The target was an AraC family response regulator from Enterococcus faecium, possibly a single domain of the full protein. Its binding site combined largely hydrophobic strands with flanking helices and loops, offering both nonpolar surface and backbone groups for hydrogen bonding.

Target sequence: MLRIAIVDDDCTIVEGIRHYLLKKVPDIIIDHCYTDGDEAFKNLQNQRFDLLITDITMGKISGLELIESLQQTSNRYFTSIVISAHQNFQYAKKGMIYLLKVT

Starting minibinder, 82 residues: QFEIKLKGKSDEEKIKELEKKMEEIKKRKEKEKDPDKKFAYEHMIKFLDFFVKKIKEGGTKQKILEALMEFGLFPFYLYVNN

Predicted structure:
Amino acid sequence: MLRIAIVDDDCTIVEGIRHYLLKKVPDIIIDHCYTDGDEAFKNLQNQRFDLLITDITMGKISGLELIESLQQTSNRYFTSIVISAHQNFQYAKKGMIYLLKVT
Amino acid sequence: QFEIKLKGKSDEEKIKELEKKMEEIKKRKEKEKDPDKKFAYEHMIKFLDFFVKKIKEGGTKQKILEALMEFGLFPFYLYVNN
């Protein structure tokens, strides 16, 4: 069972990802969903998860800042995937989203 | 913007396309002077390498990556912890 955390400040995106992954992918658990990066950090630092799916641009902290903060805790053994639903190069400046459009 | 077409391809063909794009990005990274752009290229390379590995393994993480792209999300950065 792969345990997945989803973080995006748009609740519609979180529910959309959760629903679609549960429909398409067997053998996963999605029991950590957050729309606030600070709340995500507070809860995820003490919870077991294998994969973090996070948006890069969030209001208070970025997805990259969330990943870096979790890396400095004892709960640092996870894989992270950063996503974007928008072609927004300004928000990707630190991570530099040169979008890989895969079809 | 970098485009990769994987729909309808076999896993072997997908790997070849991803590896080809990874080499193109490595060449651009070597010539790039802007440190922010170099950082972005480095992470794109890490993501493509991860995706290739998951296709070779097959299984849940490959299905997750492909489902995210079908949903319309563009994964572009990977952080694999120790």

All structures were computed, and every rise, fall or lack of change in affinity was a calculated estimate rather than a measurement.

At the start, the binder's third helix laid Ile64, Leu68 and Phe71 against hydrophobic target residues. Its first strand paired with the backbone of target Lys101, and its second ran beside target Ser80 and Val82. Each round made changes to the current lead, the best binder so far.

Round 1 combined Phe74→Pro, Pro75→Tyr and Tyr77→Leu, in the second strand and the loop before it. Phe74 had touched target Lys101 and bonded to the Ser84 backbone, Pro75 had met target Ile81, and Tyr77 had contacted target Leu64 and Val82. Predicted affinity increased, and this variant became the current lead. Tyr75 took over the backbone bond to target Ser84 and Pro74 met target Ala85, although the backbone bonds to target Val82 were lost. Proline cannot donate a backbone hydrogen bond, so moving it from strand to loop may have helped, but no change was tested alone.

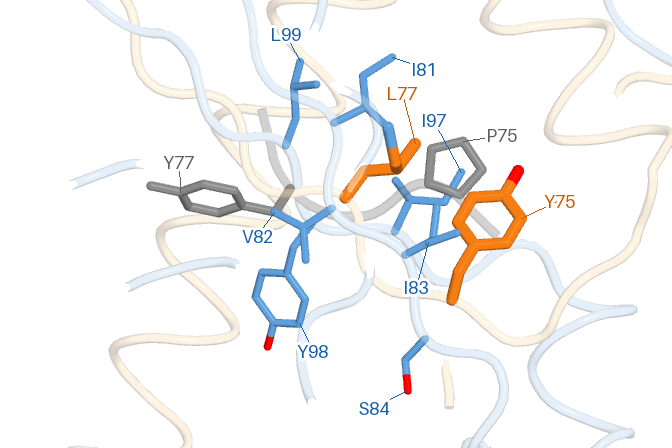
Tyr77→Leu and Pro75→Tyr, with old side chains in gray, new ones in orange, and target residues including Val82 and Ser84 in blue. The close-ups each come from a single predicted structure, whose polar contacts are dashed; the description keeps to bonds found in a majority of the models.

Round 2 paired Phe39→Tyr, at a second-helix position without a consistent contact, with Phe76→Met, at a strand position touching target Tyr98. Predicted affinity was essentially unchanged, and the lead stayed. Tyr39 reached target Gly95 and Met76 met target Ile81, suggesting an exchange of comparable contacts.

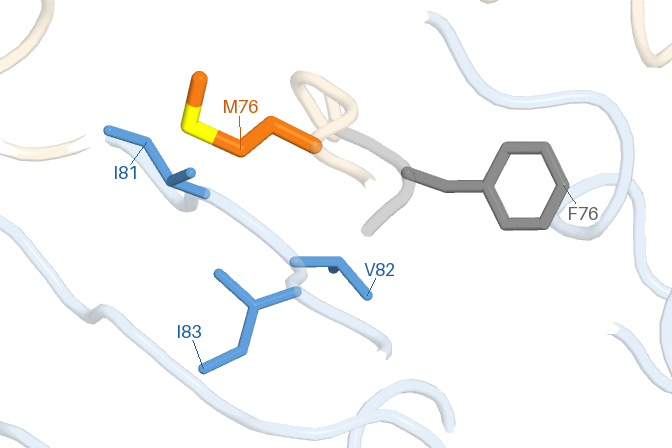
Phe76→Met beside target Ile81, Val82 and Ile83, with the old binder overlaid on the new pose.

In round 3, Lys61→Leu replaced a third-helix residue that touched target Leu2 and hydrogen-bonded to Thr79. The change left predicted affinity about level and was not kept. Leu61 retained only the contact with target Leu2, so the hydrogen bond probably contributed little.

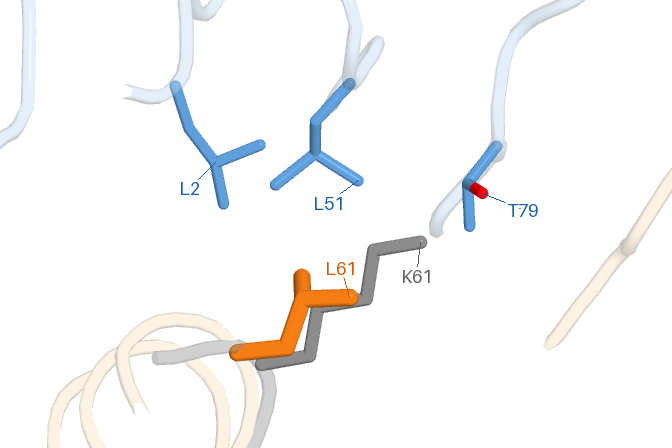
Lys61→Leu near target Leu2, Leu51 and Thr79.

Round 4 tested Ala40→Ile, where the second helix rested on target Tyr98. Predicted affinity held steady, and alanine was retained. The larger side chain also reached target Phe89, but this extra packing apparently brought no net benefit.

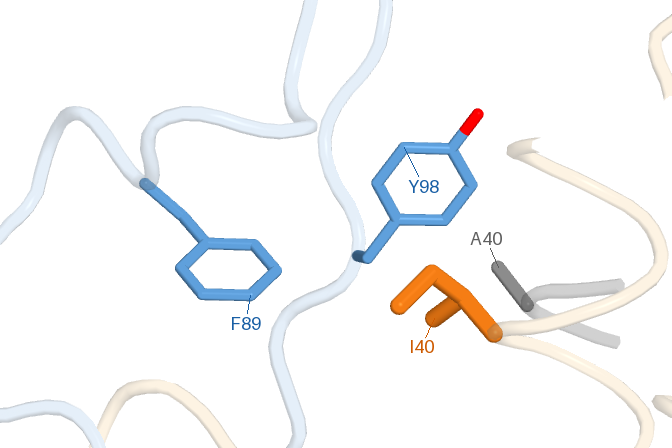
Ala40→Ile with target Phe89 and Tyr98.

Round 5 introduced Lys61→Glu, Leu77→Ala and Tyr79→Arg. Lys61 had contacted target Leu2 and Thr79, Leu77 had grazed target Val82 and its neighbors, and Tyr79 had leaned on target Thr79. The effect on predicted affinity was neutral, so the lead stood. In a shifted pose, Ala77 and Arg79 bonded to the backbones of target Val82 and Ser80, respectively. Arg79 also met target Ile67 and formed a salt bridge with Glu68, while Glu61 kept only target Leu2. The contacts did not explain why these gains brought no improvement.

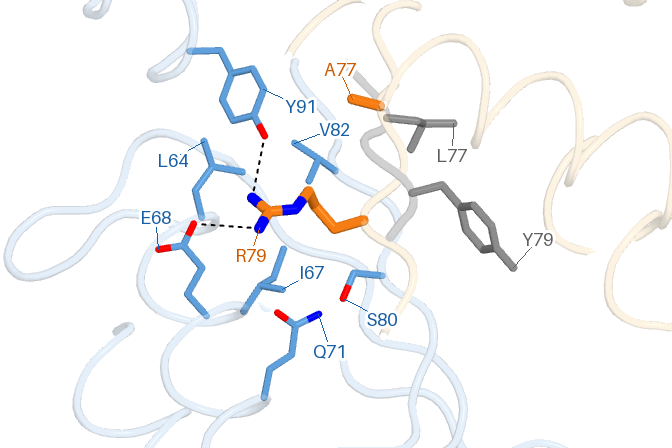
Tyr79→Arg and Leu77→Ala among target residues including Ile67, Glu68, Ser80 and Val82.

Round 6 made the changes Leu68→Gln, Phe76→Tyr and Tyr79→Phe. Leu68 had nestled among target Leu21, Ile53 and Ile81, while the two aromatic residues had touched target Tyr98 and Thr79, respectively. Predicted affinity decreased sharply, and the variant was discarded. It could not be placed reliably on the target, so its contacts were unknown. Putting a polar amide into a hydrophobic cluster was a plausible cause, though the other changes may have contributed.

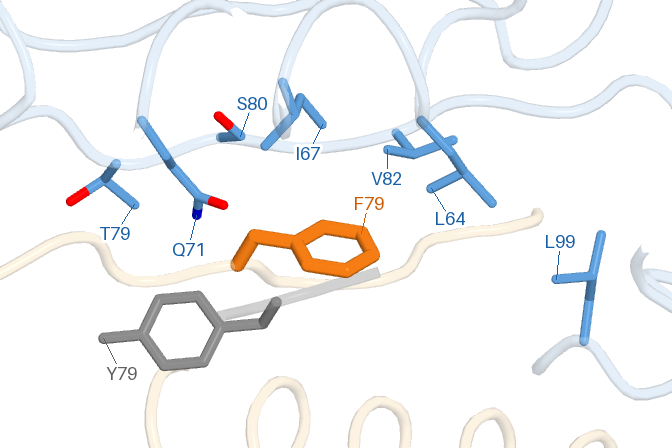
Tyr79→Phe with target residues including Ile67, Gln71, Thr79 and Ser80.

Round 7 brought together Met44→Thr, Phe47→Tyr and Lys61→Phe. In the second helix, Met44 had touched target Tyr98 and Phe47 had lacked a stable partner; Lys61 had contacted target Leu2 and Thr79. Predicted affinity hardly moved, and none of the changes was kept. Thr44 lost contact, Tyr47 reached target Leu100, and Phe61 covered target Leu2, Leu51 and Thr79. Gains and losses may have cancelled, and position 61 appeared tolerant of very different side chains.

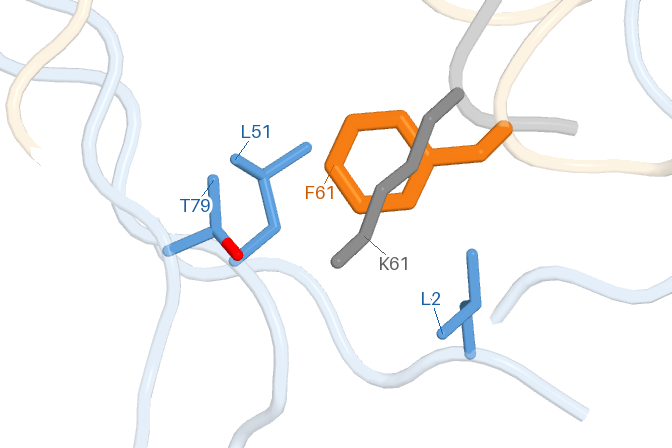
Lys61→Phe beside target Leu2, Leu51 and Thr79.

In round 8, the changes were Ala67→Val, Tyr75→Lys and Tyr79→Phe, at positions that had touched target Tyr20, Ser84 and Thr79, respectively. A decrease in predicted affinity left the lead in place. Val67 reached further along the target helix, but binder Leu68 lost target Leu21, and binder Glu70 lost target Tyr20. Lys75 kept the backbone bond to target Ser84 but lay against Leu99, and Phe79 made only glancing contacts. The branched valine may have disturbed the fit between the helices, though its effect was not isolated.

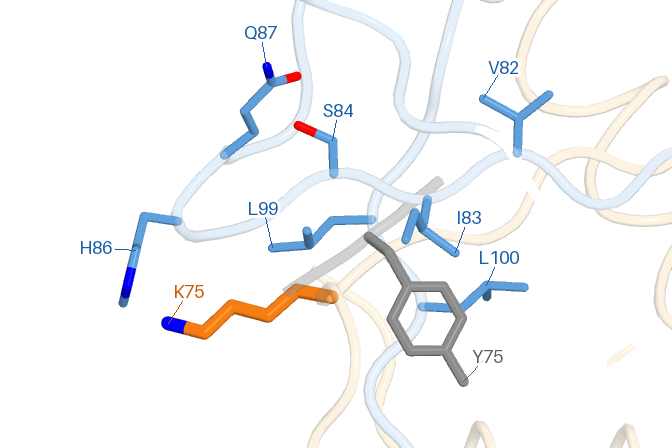
Tyr75→Lys near target residues including Ser84, His86, Gln87 and Leu99.

Round 9 combined Leu73→Lys with Tyr79→Ile. Leu73, in the loop after the third helix, had only brushed target Ile13, Ile17 and Ile83, and Tyr79 had rested on target Thr79. Predicted affinity increased greatly, and both changes entered the current lead. The pose shifted, with Lys73 forming salt bridges to target Asp8 and Asp55 while lying against Ile13, Ile83, Ser84 and Ala85. Ile79 met target Ile67 and bonded to the Ser80 backbone. Lysine probably suited its site because its hydrocarbon stem could cross nonpolar surface and deliver a positive charge to the acidic pair. Isoleucine favors strands and may also have helped.

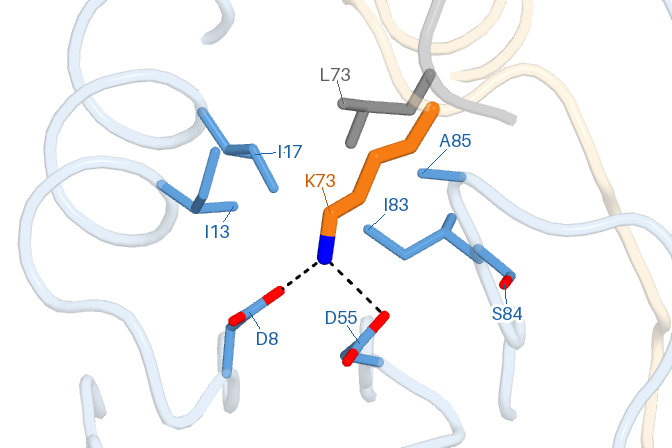
Leu73→Lys with target residues including Asp8, Ile13, Asp55 and Ile83.

Round 10 tested Met69→Ile, at a third-helix position touching target Val102. With an increase in predicted affinity, this variant became the current lead. Ile69 contacted both Val102 and Thr103 of the target, and binder Phe71 regained target Tyr20, although some packing elsewhere was lost. The shorter, less flexible side chain may have fitted the end of the target strand more snugly.

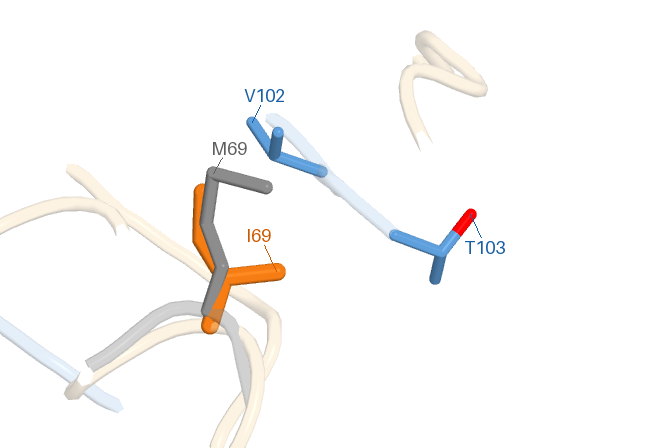
Met69→Ile beside target Val102 and Thr103.

In round 11, Glu70→Phe replaced a third-helix residue that lay against target Tyr20 and hydrogen-bonded to it. Predicted affinity decreased steeply, so glutamate stayed. Phe70 found no lasting partner, and new contacts elsewhere did not compensate. The likely cost was the lost interaction with the tyrosine, whose hydroxyl can bond to a carboxylate far better than to a phenyl ring.

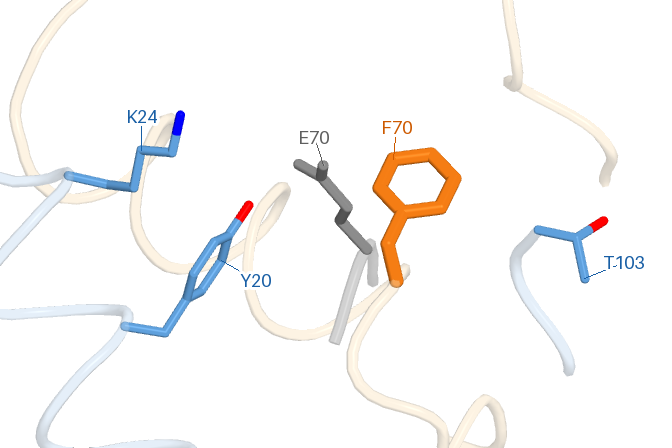
Glu70→Phe with target Tyr20, Lys24 and Thr103.

Round 12 paired Met44→Tyr with Lys73→Met. Met44 had lain across target Tyr98, Leu99 and Leu100, and Lys73 had bridged target Asp8 and Asp55. The result was a large decrease in predicted affinity, and the pair was dropped. Tyr44 kept the same partners, whereas Met73 still touched target Ile83 and Ser84 but could form no salt bridges. This pointed to the missing charge, without excluding a cost from the bulkier tyrosine.

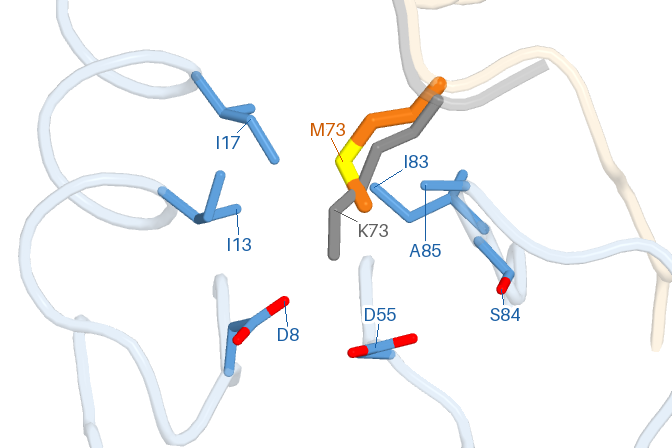
Lys73→Met near target residues including Asp8, Asp55, Ile83 and Ser84.

Round 13 tried Lys5→Leu in the first strand, where lysine had only grazed target Thr103. Predicted affinity decreased markedly, and the lead was retained. Leu5 had no consistent contact, the pose shifted, and binder Phe2 and Ile4 lost their backbone bonds to target Lys101. Lysine may therefore have supported the strand pairing indirectly, although its own contacts did not reveal how.

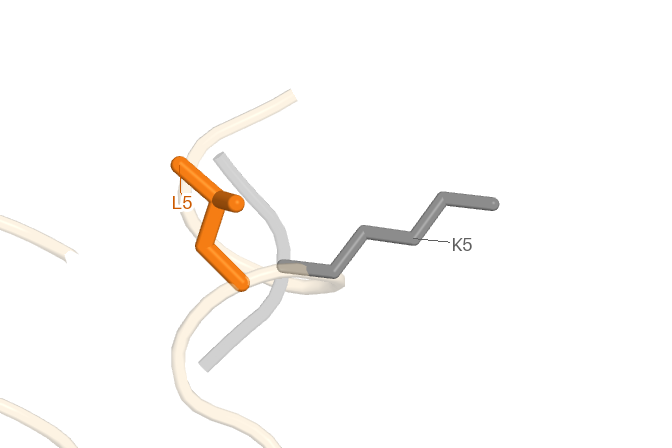
Lys5→Leu, with the old binder overlaid on the new pose and no target residue near enough to draw.

Round 14 made the change Ile64→Arg, where the third helix pressed against target Ile4, Val25 and Leu51. A large decrease in predicted affinity ruled it out. No dependable binding arrangement emerged, probably because this hydrophobic patch could not accommodate a long, charged side chain.

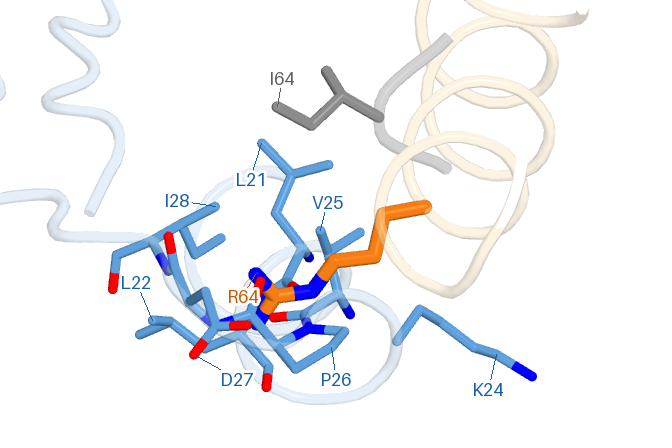
Ile64→Arg, with the variant overlaid on the earlier pose near target residues including Leu21, Val25 and Ile28.

Round 15 combined Met44→Leu, Ile69→Ser and Phe76→His. Met44 had spanned target Tyr98 to Leu100, and Ile69 had touched target Val102 and Thr103. Phe76 had sat among target Ile81, Ile83 and Val102 while bonding to the Leu100 backbone. Predicted affinity decreased greatly, and the changes were discarded. Leu44 kept only target Leu100, Ser69 kept only target Val102, and His76 moved to target Ile97, Tyr98 and Leu99. Binder Lys73 also lost its salt bridges. More polar residues on either side of that lysine may have loosened the packing that positioned it, but no single change could be blamed.

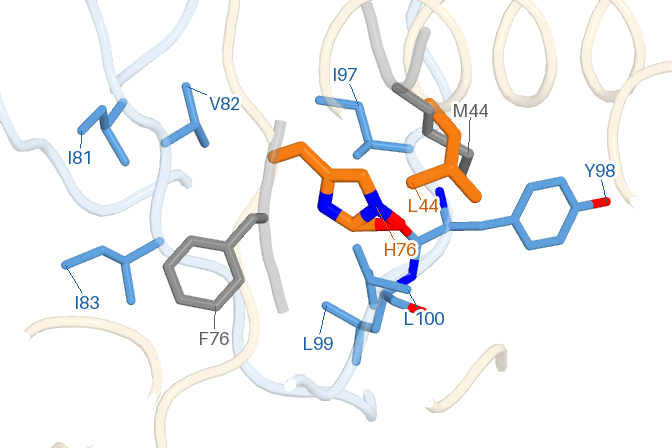
Phe76→His and Met44→Leu with target residues including Ile81, Ile83, Tyr98 and Leu100.

Round 16 introduced Asp36→Glu, Ala67→Tyr and Ile79→Asp. The old residues had touched target Lys94, Tyr20 and Ile67, respectively, with Ile79 also bonding to the target Ser80 backbone. Predicted affinity showed a steep decrease, and the lead stood. Glu36 moved to target Gly95, and Tyr67 added target Lys24 and Val25, while binder Leu68 lost target Leu21, as in round 8. Asp79 and binder Asn81 lost their backbone bonds to target Ser80 and Phe78. Crowding at binder position 67 and a charged, poor strand former at 79 were both plausible causes.

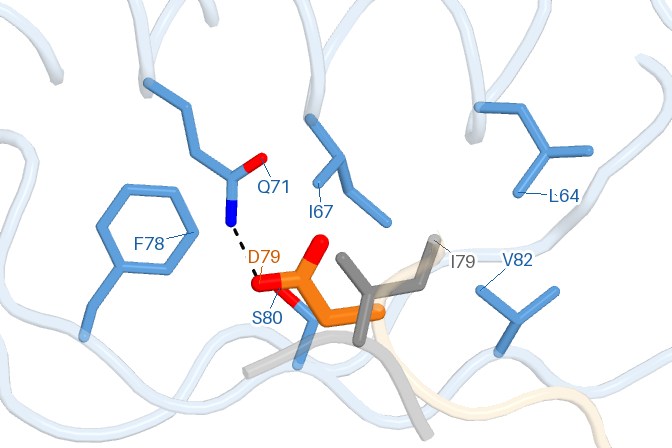
Ile79→Asp near target residues including Ile67, Phe78 and Ser80.

The best design overall came from round 10. It carried Met69→Ile, Leu73→Lys, Phe74→Pro, Pro75→Tyr, Tyr77→Leu and Tyr79→Ile, and had a confidently modelled interface and much higher predicted affinity than the starting binder.

Final sequence: QFEIKLKGKSDEEKIKELEKKMEEIKKRKEKEKDPDKKFAYEHMIKFLDFFVKKIKEGGTKQKILEALIEFGKPYFLLIVNN

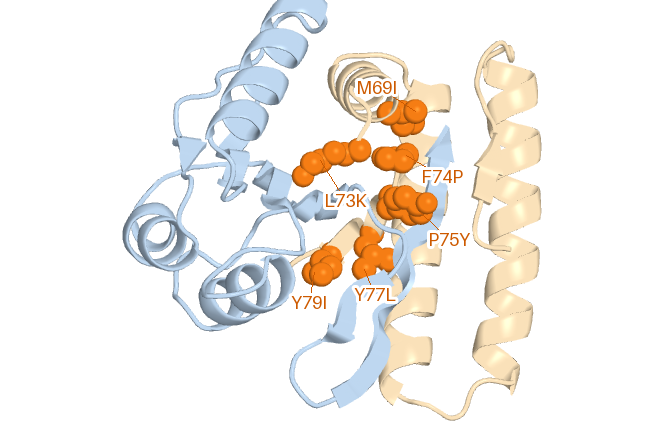
The final complex, with the target in pale blue, the binder in pale orange, and side chains that differ from the start as orange spheres.

For this target, the predictions favored a hydrophobic helix face supported by precisely placed polar groups. Binder Ile64 and Leu68 covered the nonpolar surface around target Ile4, Leu21, Val25 and Ile53, binder Phe71 lay against target Ile17 and Tyr20, and binder Ile69 met target Val102. The preferred polar residues were glutamate at 70, bonding to target Tyr20, and lysine at 73, reaching target Asp8 and Asp55. The predictions also favored backbone pairing by both binder strands, with Lys5 retained in the first, and with Pro74 leading into Tyr75, Phe76 and Ile79 in the second.

Binder position 61 tolerated varied chemistry, and extra bulk at 39 or 40 brought no evident gain. The single changes to avoid were arginine at 64, phenylalanine at 70 and leucine at 5. With less certainty, because the changes came in groups, the predictions also argued against enlarging Ala67, removing the charge at 73, placing polar residues at 68, 69 or 76, and putting aspartate at 79.